# Minibinder mutations against sigma-70 region 4

The target was region 4 of sigma-70.

Target sequence: MEDFKTRDFVKDFTEDERLFYLHEAGFNSREECLFKLRVYEEKTLWEAAELMGYSSRTIDRINRKMKRKIINAAPMYYRGISLQWR

Starting minibinder sequence: SLEDLLKIFNELMEQLRELLGNPEIPSAEALKKFQKKLVDVLEELANLDDDDDDDDDDDDDDDDDDDDEVEKFYLKFRVFMRKLRKLERKALLQ

This is the structural model for those sequences.
Amino acid sequence: MEDFKTRDFVKDFTEDERLFYLHEAGFNSREECLFKLRVYEEKTLWEAAELMGYSSRTIDRINRKMKRKIINAAPMYYRGISLQWR
Amino acid sequence: SLEDLLKIFNELMEQLRELLGNPEIPSAEALKKFQKKLVDVLEELANLDDDDDDDDDDDDDDDDDDDDEVEKFYLKFRVFMRKLRKLERKALLQ
């Protein structure tokens, strides 16, 4: 259940979106590591927790903060690509 | 408020579903205006979320039910943006 929701959130990001959020979302080091494990290594949240050495509660907190930062940055992403649609 | 913005966004989503079902394709300009409205609503939803506090000590603010609704909204927004881009490609090809 947890993996399904988390996978859907980052599942369909294009390379353009991945690079944008890595640069503009303001991830701290833990959030950036989690993001990379999820989108480039395709790890489940549970696998990421194991690899990073965190409890499931701690990884859930990191994941929630990561998702919030992505949502906060998303309008800027879409406005940027809208200008490119010239 | 959050409820008002979700209502506006659901109305825009319904309008997009009607456009997708219509054999007559709107102009690319009309589709770009529609996209702008969607992005503006997403930005207002993001601005309503005022917990920019990833520097909490150890006691994380617990789950905000509004976060879950905003997350669902964002995921739906992404789906409809992909559909809108497909429709825009069709408009450019006609």

All structures and binding outcomes reported here were computed by models; none was measured.

## 1. Round 1: D40M/L42A/E71Q

The first round changed helix 2 of the binder with D40M and L42A, and helix 3 with E71Q. Predicted binding was far weaker, so the starting design remained the reference. In the reference, binder Asp40 formed a salt bridge with target Arg79, Leu42 packed against target Pro75, and Glu71 paired with target Lys67 while also resting on target Phe9. The mutant had no reliably modelled position on the target, so its new contacts could not be read. The loss of two acidic side chains facing basic target residues may have contributed, but the three mutations were not separated.

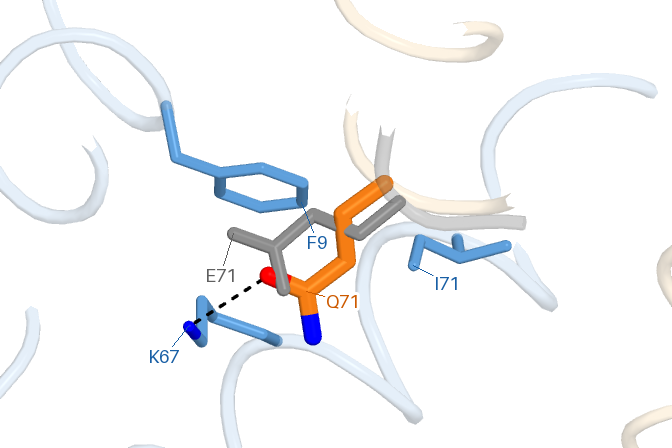
Close-up of E71Q near target Phe9, Lys67 and Ile71, with the old side chain in gray, the new one in orange and target residues in blue. Here and below, any dashes link polar atoms that lie close in one sampled model; the description keeps to bonds found in a majority of the models.

## 2. Round 2: D51E/D55S/R78L/E88D

This round combined D51E in helix 2, D55S in the following loop, and R78L and E88D in helix 3. It was predicted to impair binding severely, and the reference was kept. Binder Arg78 had hydrogen-bonded through its side chain to the backbone of target Phe9 and packed on target Phe13. Leu78 instead packed on target Phe9 and Tyr78. Position 88 stayed against target Trp85, while residues 51 and 55 lost only marginal contacts. The clearest change was at position 78, where leucine probably could not replace the polar part of arginine's role.

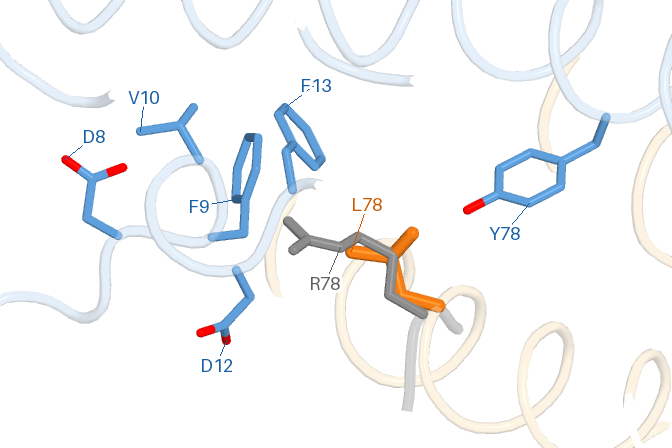
Close-up of R78L with target Asp8, Phe9, Val10, Asp12, Phe13 and Tyr78.

## 3. Round 3: D53A/L75A/R82K

D53A in helix 2 was joined by L75A and R82K in helix 3. Predicted affinity was about unchanged, and the starting design stayed the reference. Ala53 no longer made the salt bridge that Asp53 had made with target Arg68, and Ala75 lost the packing of Leu75 on target Phe9. Lys82, however, formed a salt bridge with target Asp12, where Arg82 had been only marginally in contact.

The binder also shifted on the target. Binder Leu38 and Leu42 now packed on target Tyr78, and Leu45 on target Ile71, while the Asp40 salt bridge to target Arg79 disappeared. These new contacts may have offset the losses.

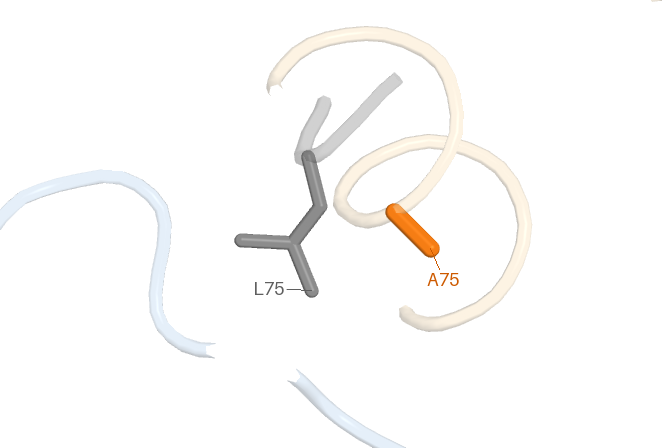
Close-up of L75A with the old binder laid onto the new pose, where no target residue is close enough to be drawn.

## 4. Round 4: K32F/A46V/D54N/D55H

Two helix 2 mutations, K32F and A46V, were tested with D54N and D55H in the adjoining loop. Predicted binding was stronger, and all four mutations were carried into a new reference. Binder residue 32 moved from packing on target Trp85 to packing on target Arg86. Val46 packed on target Ile71, Asn72 and Pro75, whereas Ala46 had only grazed the first two. Neither loop mutation gained a steady target contact. The larger nonpolar side chain at position 46 plausibly helped by covering more of the target surface, although the predicted gain belonged to the set as a whole.

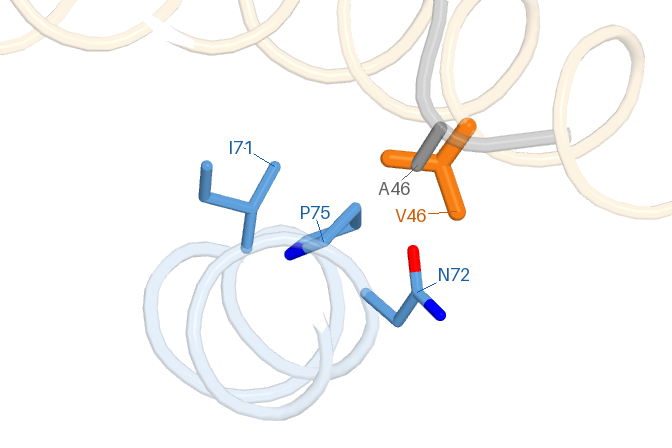
Close-up of A46V with target Ile71, Asn72 and Pro75.

## 5. Round 5: L42R/E43D/E71D/L75F

The next set was L42R and E43D in helix 2, with E71D and L75F in helix 3. A large predicted loss followed, leaving the round 4 design as the reference. There, binder Leu42 packed on target Ala74 and Pro75, while neighboring Glu43 touched Pro75 and paired with target Arg79. Glu71 paired with target Lys67, and Leu75 packed on target Arg7 and Phe9. No dependable pose emerged for the mutant. Arg42 would place a positive charge where a nonpolar side chain had met nonpolar target residues, a likely but unisolated part of the problem.

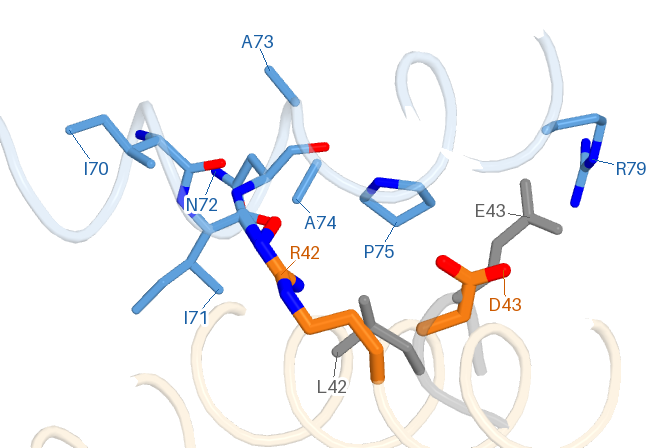
Close-up of L42R and E43D with target Ile70, Ile71, Asn72, Ala73, Ala74, Pro75 and Arg79.

## 6. Round 6: R17D/E43Y/D66E/F77Q

Mutations fell in all three binder helices: R17D in helix 1, E43Y in helix 2, and D66E and F77Q in helix 3. Predicted affinity fell sharply, and the reference did not change. Arg17 had made no steady target contact and Asp66 only a marginal one with target Arg68. By contrast, Glu43 had packed on target Pro75 and paired with target Arg79, and Phe77 had packed on target Tyr78. The model gave no trustworthy placement for the mutant. Tyrosine cannot supply glutamate's negative charge, and glutamine lacks phenylalanine's aromatic ring; either change may have mattered.

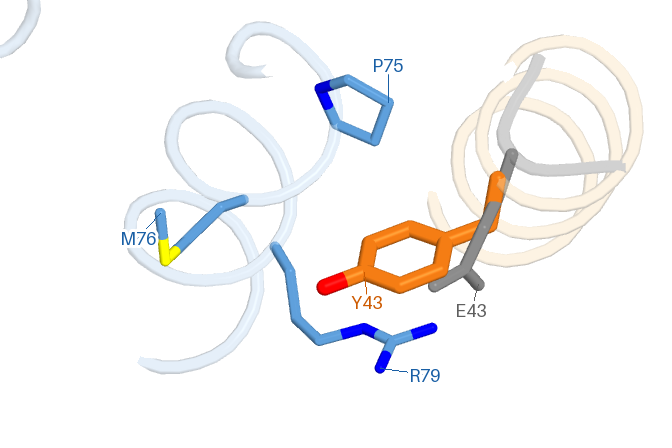
Close-up of E43Y with target Pro75, Met76 and Arg79.

## 7. Round 7: D64K/E71K/L75I

D64K lay in the loop before helix 3, and E71K and L75I lay within that helix. Together they were predicted to weaken binding greatly, so the reference held. Lys71 still packed on target Phe9, but the former salt bridge with target Lys67 became a meeting of like charges. Ile75 kept its contact with target Phe9 and exchanged target Arg7 for Phe4. Elsewhere, the salt bridges from binder Asp49 and Asp67 to target Arg68 were lost, although binder Phe32 gained packing on target Trp85. Charge repulsion at position 71 is a reasonable partial explanation.

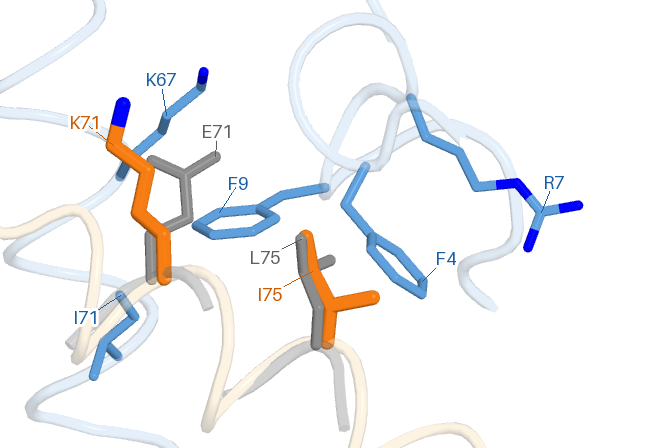
Close-up of E71K and L75I with target Phe4, Arg7, Phe9, Lys67 and Ile71.

## 8. Round 8: D49K/Y74L/E88D/R89S

Here D49K in helix 2 accompanied three helix 3 mutations, Y74L, E88D and R89S. Predicted binding was weaker, and the reference was retained. Lys49 lost the salt bridge that Asp49 had formed with target Arg68, as expected when an acidic residue becomes basic. Leu74 packed on the same target residues as Tyr74 had: Phe9, Ile71 and Ala74. Asp88 settled against target Trp85, and position 89 remained without a steady contact. The pose also shifted, with binder Arg82 gaining a salt bridge to target Glu17 and Val39 losing target Pro75, so the loss could not be assigned to one mutation.

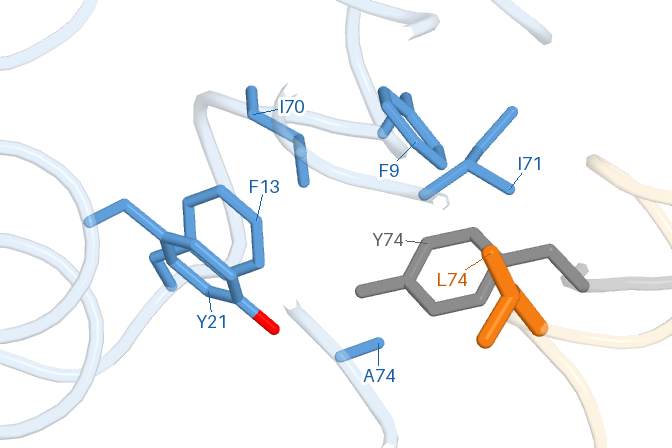
Close-up of Y74L with target Phe9, Phe13, Tyr21, Ile70, Ile71 and Ala74.

## 9. Round 9: D61L/E71I/L75H

The loop mutation D61L was combined with E71I and L75H in helix 3. The model ranked the result about level with the reference, which was therefore kept. Leu61 gave up a salt bridge with target Arg57. Ile71 lost the one with target Lys67 but packed on target Lys67, Arg68 and Ile71. His75 packed on target Thr6, Arg7, Asp8 and Phe9, and its side chain hydrogen-bonded to the backbone of Thr6. Binder Asp68 also gained salt bridges with target Arg64 and Arg68. These additions may have balanced the lost charge pairs.

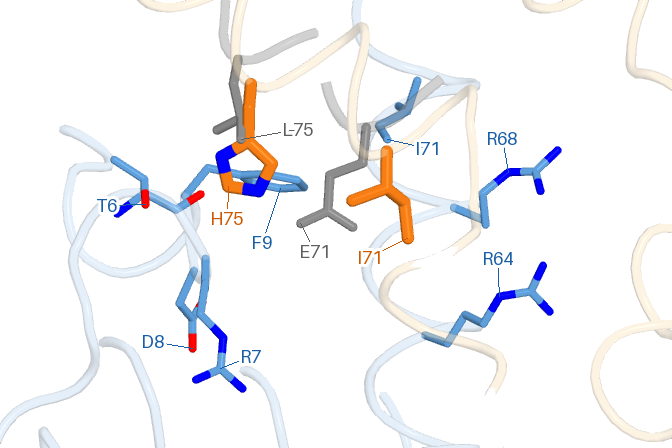
Close-up of E71I and L75H with target Thr6, Arg7, Asp8, Phe9, Arg64, Arg68 and Ile71.

## 10. Round 10: F32E/V39E/R78W

Helix 2 received F32E and V39E, and helix 3 received R78W. Predicted binding was much weaker, with no change of reference. Binder Phe32 had packed on target Arg86, and Val39 on target Pro75, Tyr78 and Arg79. Arg78 had packed on target Phe13 and formed a salt bridge with target Glu17. The mutant could not be placed with confidence. Trp78 would lack the positive charge that had paired with Glu17, and Glu39 would bring charge to a largely nonpolar contact; the separate effects remained unknown.

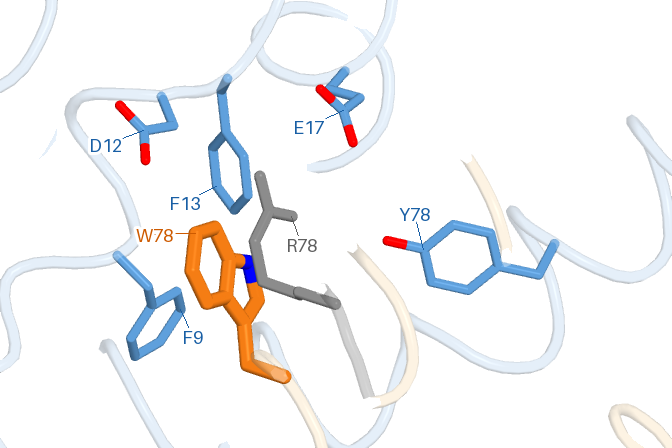
Close-up of R78W with target Phe9, Asp12, Phe13, Glu17 and Tyr78.

## 11. Round 11: D66N/K72Y/R78H/L92Q

All four mutations, D66N, K72Y, R78H and L92Q, lay in helix 3. They were predicted to impair binding, and the reference stood. His78 still packed on target Phe13 but lost the salt bridge to target Glu17, consistent with histidine being a weaker carrier of positive charge than arginine. Gln92 packed on target Trp85, which Leu92 had only brushed, and binder Asp68 gained a salt bridge with target Arg7. Tyr72 made no steady contact, nor had Lys72. The added contacts evidently did not compensate in the model.

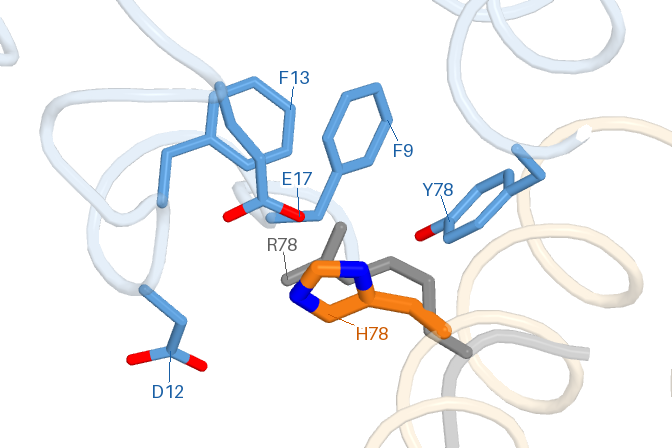
Close-up of R78H with target Phe9, Asp12, Phe13, Glu17 and Tyr78.

## 12. Round 12: V39I/V46A/K76S

V39I and V46A altered helix 2, while K76S altered helix 3. Predicted affinity fell, and the reference was unchanged. Ile39 packed on the same target residues as Val39: Pro75, Tyr78 and Arg79. Ala46 kept target Ile71 but lost packing on target Asn72 and Pro75. Position 76 had no steady target contact before or after. The smaller side chain at position 46 offers the most visible explanation, though the V39I change was not tested apart from it.

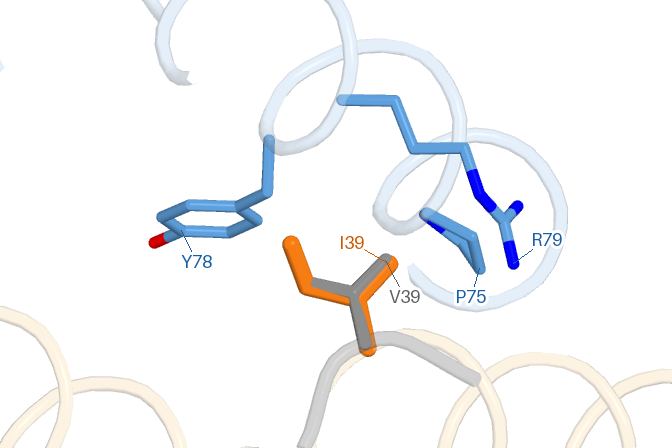
Close-up of V39I with target Pro75, Tyr78 and Arg79.

## 13. Round 13: E71G/R85V/R89E

In this helix 3 set, E71G was tested with R85V and R89E. The outcome was a predicted loss, and the reference remained in place. Gly71 had no side chain with which to keep the packing on target Phe9 or the salt bridge to target Lys67; only a marginal contact with target Ile71 was left. Val85 moved from target Ile81 to Trp85, and Glu89 also packed on Trp85. Binder Arg82 gained a salt bridge with target Glu17. Losing the side chain at position 71 may have outweighed these gains.

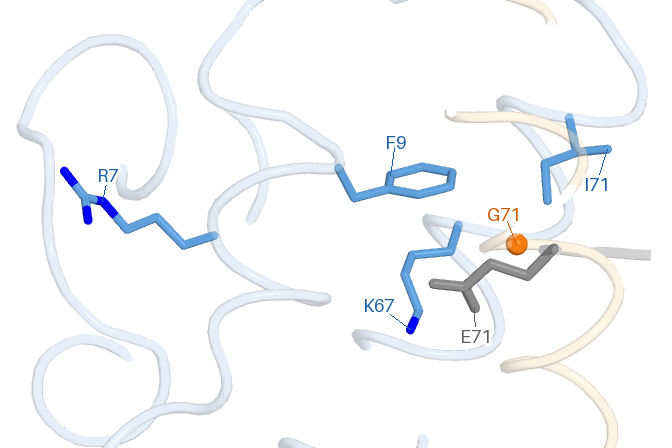
Close-up of E71G with target Arg7, Phe9, Lys67 and Ile71.

## 14. Round 14: D49A/D50N/Y74F

D49A and D50N were neighboring helix 2 mutations, and Y74F was in helix 3. Predicted binding improved, and all three were carried forward in a new reference. Ala49 lost the side-chain salt bridge to target Arg68, but its backbone hydrogen-bonded to that residue. Asn50 hydrogen-bonded to Arg68 rather than target Asn72. Phe74 kept Tyr74's packing on target Phe9, Ile71 and Ala74, and binder Phe32 added target Trp85. Removing tyrosine's polar hydroxyl may have suited this largely nonpolar contact, but the gain was not isolated to Y74F.

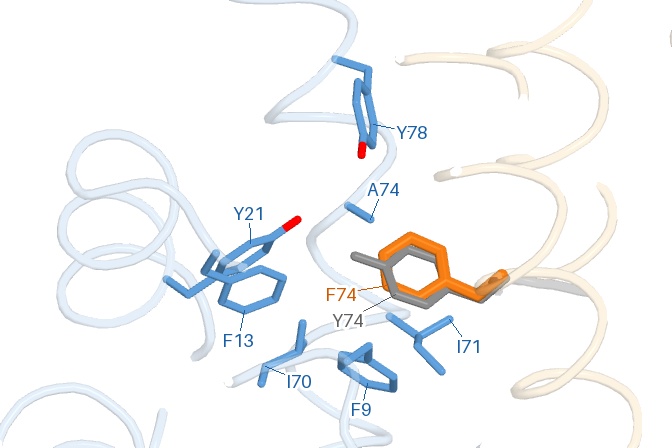
Close-up of Y74F with target Phe9, Phe13, Tyr21, Ile70, Ile71, Ala74 and Tyr78.

## 15. Round 15: V46I/A49E/D60L/L92A

This round joined V46I and A49E in helix 2, D60L in the loop and L92A in helix 3. Predicted binding was weaker, so the round 14 design stayed the reference. Ile46 preserved the packing on target Ile71, Asn72 and Pro75. Glu49 lost the backbone hydrogen bond to target Arg68 and made no steady replacement contact. Ala92 lost Leu92's packing on target Trp85, as might be expected from its smaller side chain. Binder Phe32 also left Trp85, and Leu42 left target Ala74. Position 60 stayed marginal.

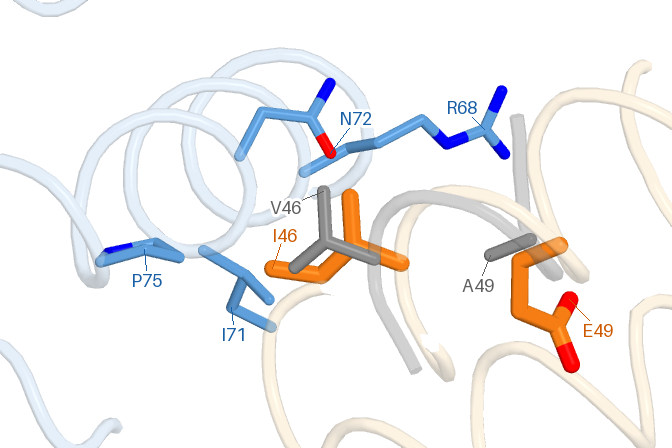
Close-up of V46I and A49E with target Arg68, Ile71, Asn72 and Pro75.

## 16. Round 16: L42P/D68Q/L75F/R85Q

L42P in helix 2 was accompanied by D68Q, L75F and R85Q in helix 3. This produced a large predicted loss and no new reference. Pro42 kept only slight contact with target Pro75, where Leu42 had packed on both Ala74 and Pro75. Phe75 left target Phe9 for Phe4 and Asp8, while Gln85 lost firm packing on target Ile81. New contacts included a salt bridge between binder Asp60 and target Arg57. Proline commonly disrupts helices, which may explain part of the loss.

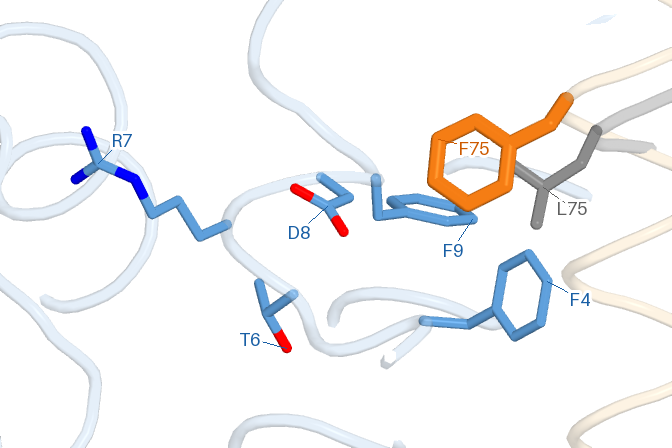
Close-up of L75F with target Phe4, Thr6, Arg7, Asp8 and Phe9.

## 17. Round 17: F32Y/D40E/E71P

F32Y and D40E changed helix 2, and E71P changed helix 3. They were predicted to weaken binding, and the reference was kept. Tyr32 still packed on target Trp85 but no longer on Arg86. Glu40 lost the salt bridge with target Arg79 despite keeping the negative charge. Pro71 retained packing on target Phe9 but lost target Arg7 and the contacts with Lys67, including the salt bridge, which an uncharged side chain cannot form. A new side-chain hydrogen bond from binder Arg78 to the backbone of target Asp12 did not prevent the predicted loss.

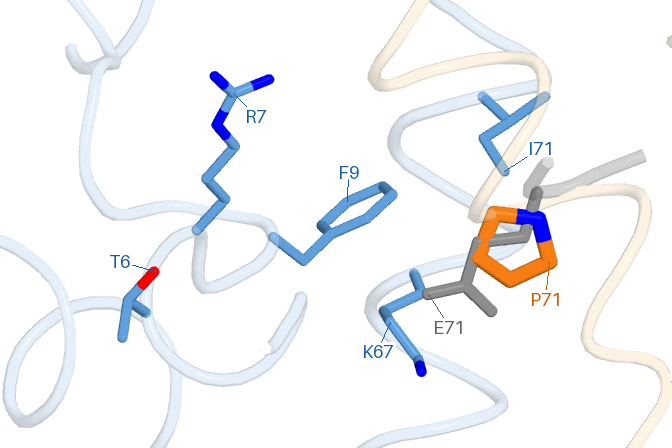
Close-up of E71P with target Thr6, Arg7, Phe9, Lys67 and Ile71.

## 18. Round 18: V39A/L42P/E43D/R78K

Three helix 2 mutations, V39A, L42P and E43D, were combined with R78K in helix 3. Predicted affinity dropped steeply, and the reference was not replaced. Val39 had packed on target Tyr78 and Arg79, Leu42 on target Ala74 and Pro75, and Glu43 on Pro75 while pairing with Arg79. Arg78 had packed on target Phe13 and paired with target Glu17. No secure pose was available to show what replaced these contacts. Lysine retained the positive charge at position 78, so charge loss there cannot explain the result; the smaller Ala39 and helix-disrupting Pro42 were possible contributors.

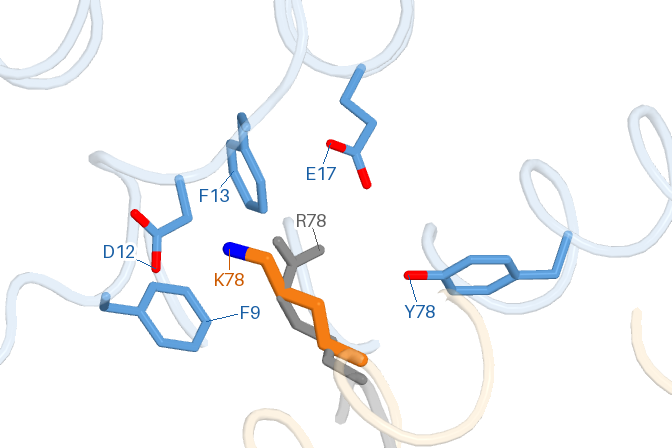
Close-up of R78K with target Phe9, Asp12, Phe13, Glu17 and Tyr78.

## Best predicted design

The round 14 design finished as the overall best, with stronger predicted binding than the starting design. It carried K32F/A46V/D49A/D50N/D54N/D55H/Y74F.

Final sequence: SLEDLLKIFNELMEQLRELLGNPEIPSAEALFKFQKKLVDVLEELVNLANDDDNHDDDDDDDDDDDDDEVEKFFLKFRVFMRKLRKLERKALLQ

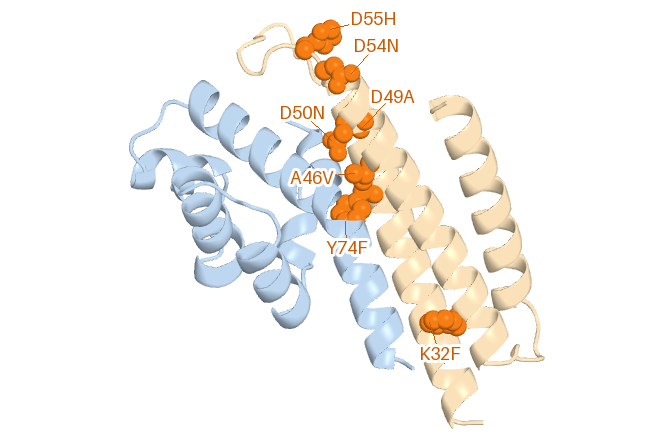
The whole final complex, with the target in pale blue, the binder in pale orange and the side chains that differ from the start as orange spheres.

## What this target wants from a binder

The predictions favored two binder helices that combined nonpolar packing with well-placed charge. In helix 2, Val39, Leu42 and Val46 covered target Ala74, Pro75, Tyr78 and neighboring residues. Medium-sized nonpolar side chains looked suitable there: every set that replaced Leu42 lost, as did the set that shrank Val46 to alanine. Isoleucine at 39 or 46 kept the contacts, but both sets containing it still fell. Phe32 suited the Trp85 and Arg86 edge, and sets with glutamate or tyrosine there did worse.

Asp40 and Glu43 faced target Arg79, and none of the sets altering either residue improved the prediction. In helix 3, Phe74 fitted target Phe9, Ile71 and Ala74, while Phe77 met target Tyr78. Arg78 served target Phe13 and Glu17; leucine, tryptophan, histidine and lysine all appeared in losing sets.

Glu71 suited target Lys67, and lysine there was a poor prospect because it brought like charges together. The charge was not strictly required, however, since a set containing Ile71 held level. Position 75 was also more permissive: sets with alanine or histidine held level, while those with phenylalanine or isoleucine lost. Near target Arg68, an acidic residue at 49 was not essential, as the set containing Ala49 gained.

The predictions therefore favor keeping the nonpolar core, acidic residues opposite Arg79 and Lys67, and arginine at 78. They advise against charge in the nonpolar core and proline within the contacting helices. Because mutations were tested in groups, these remain modelled preferences rather than proven effects of single residues.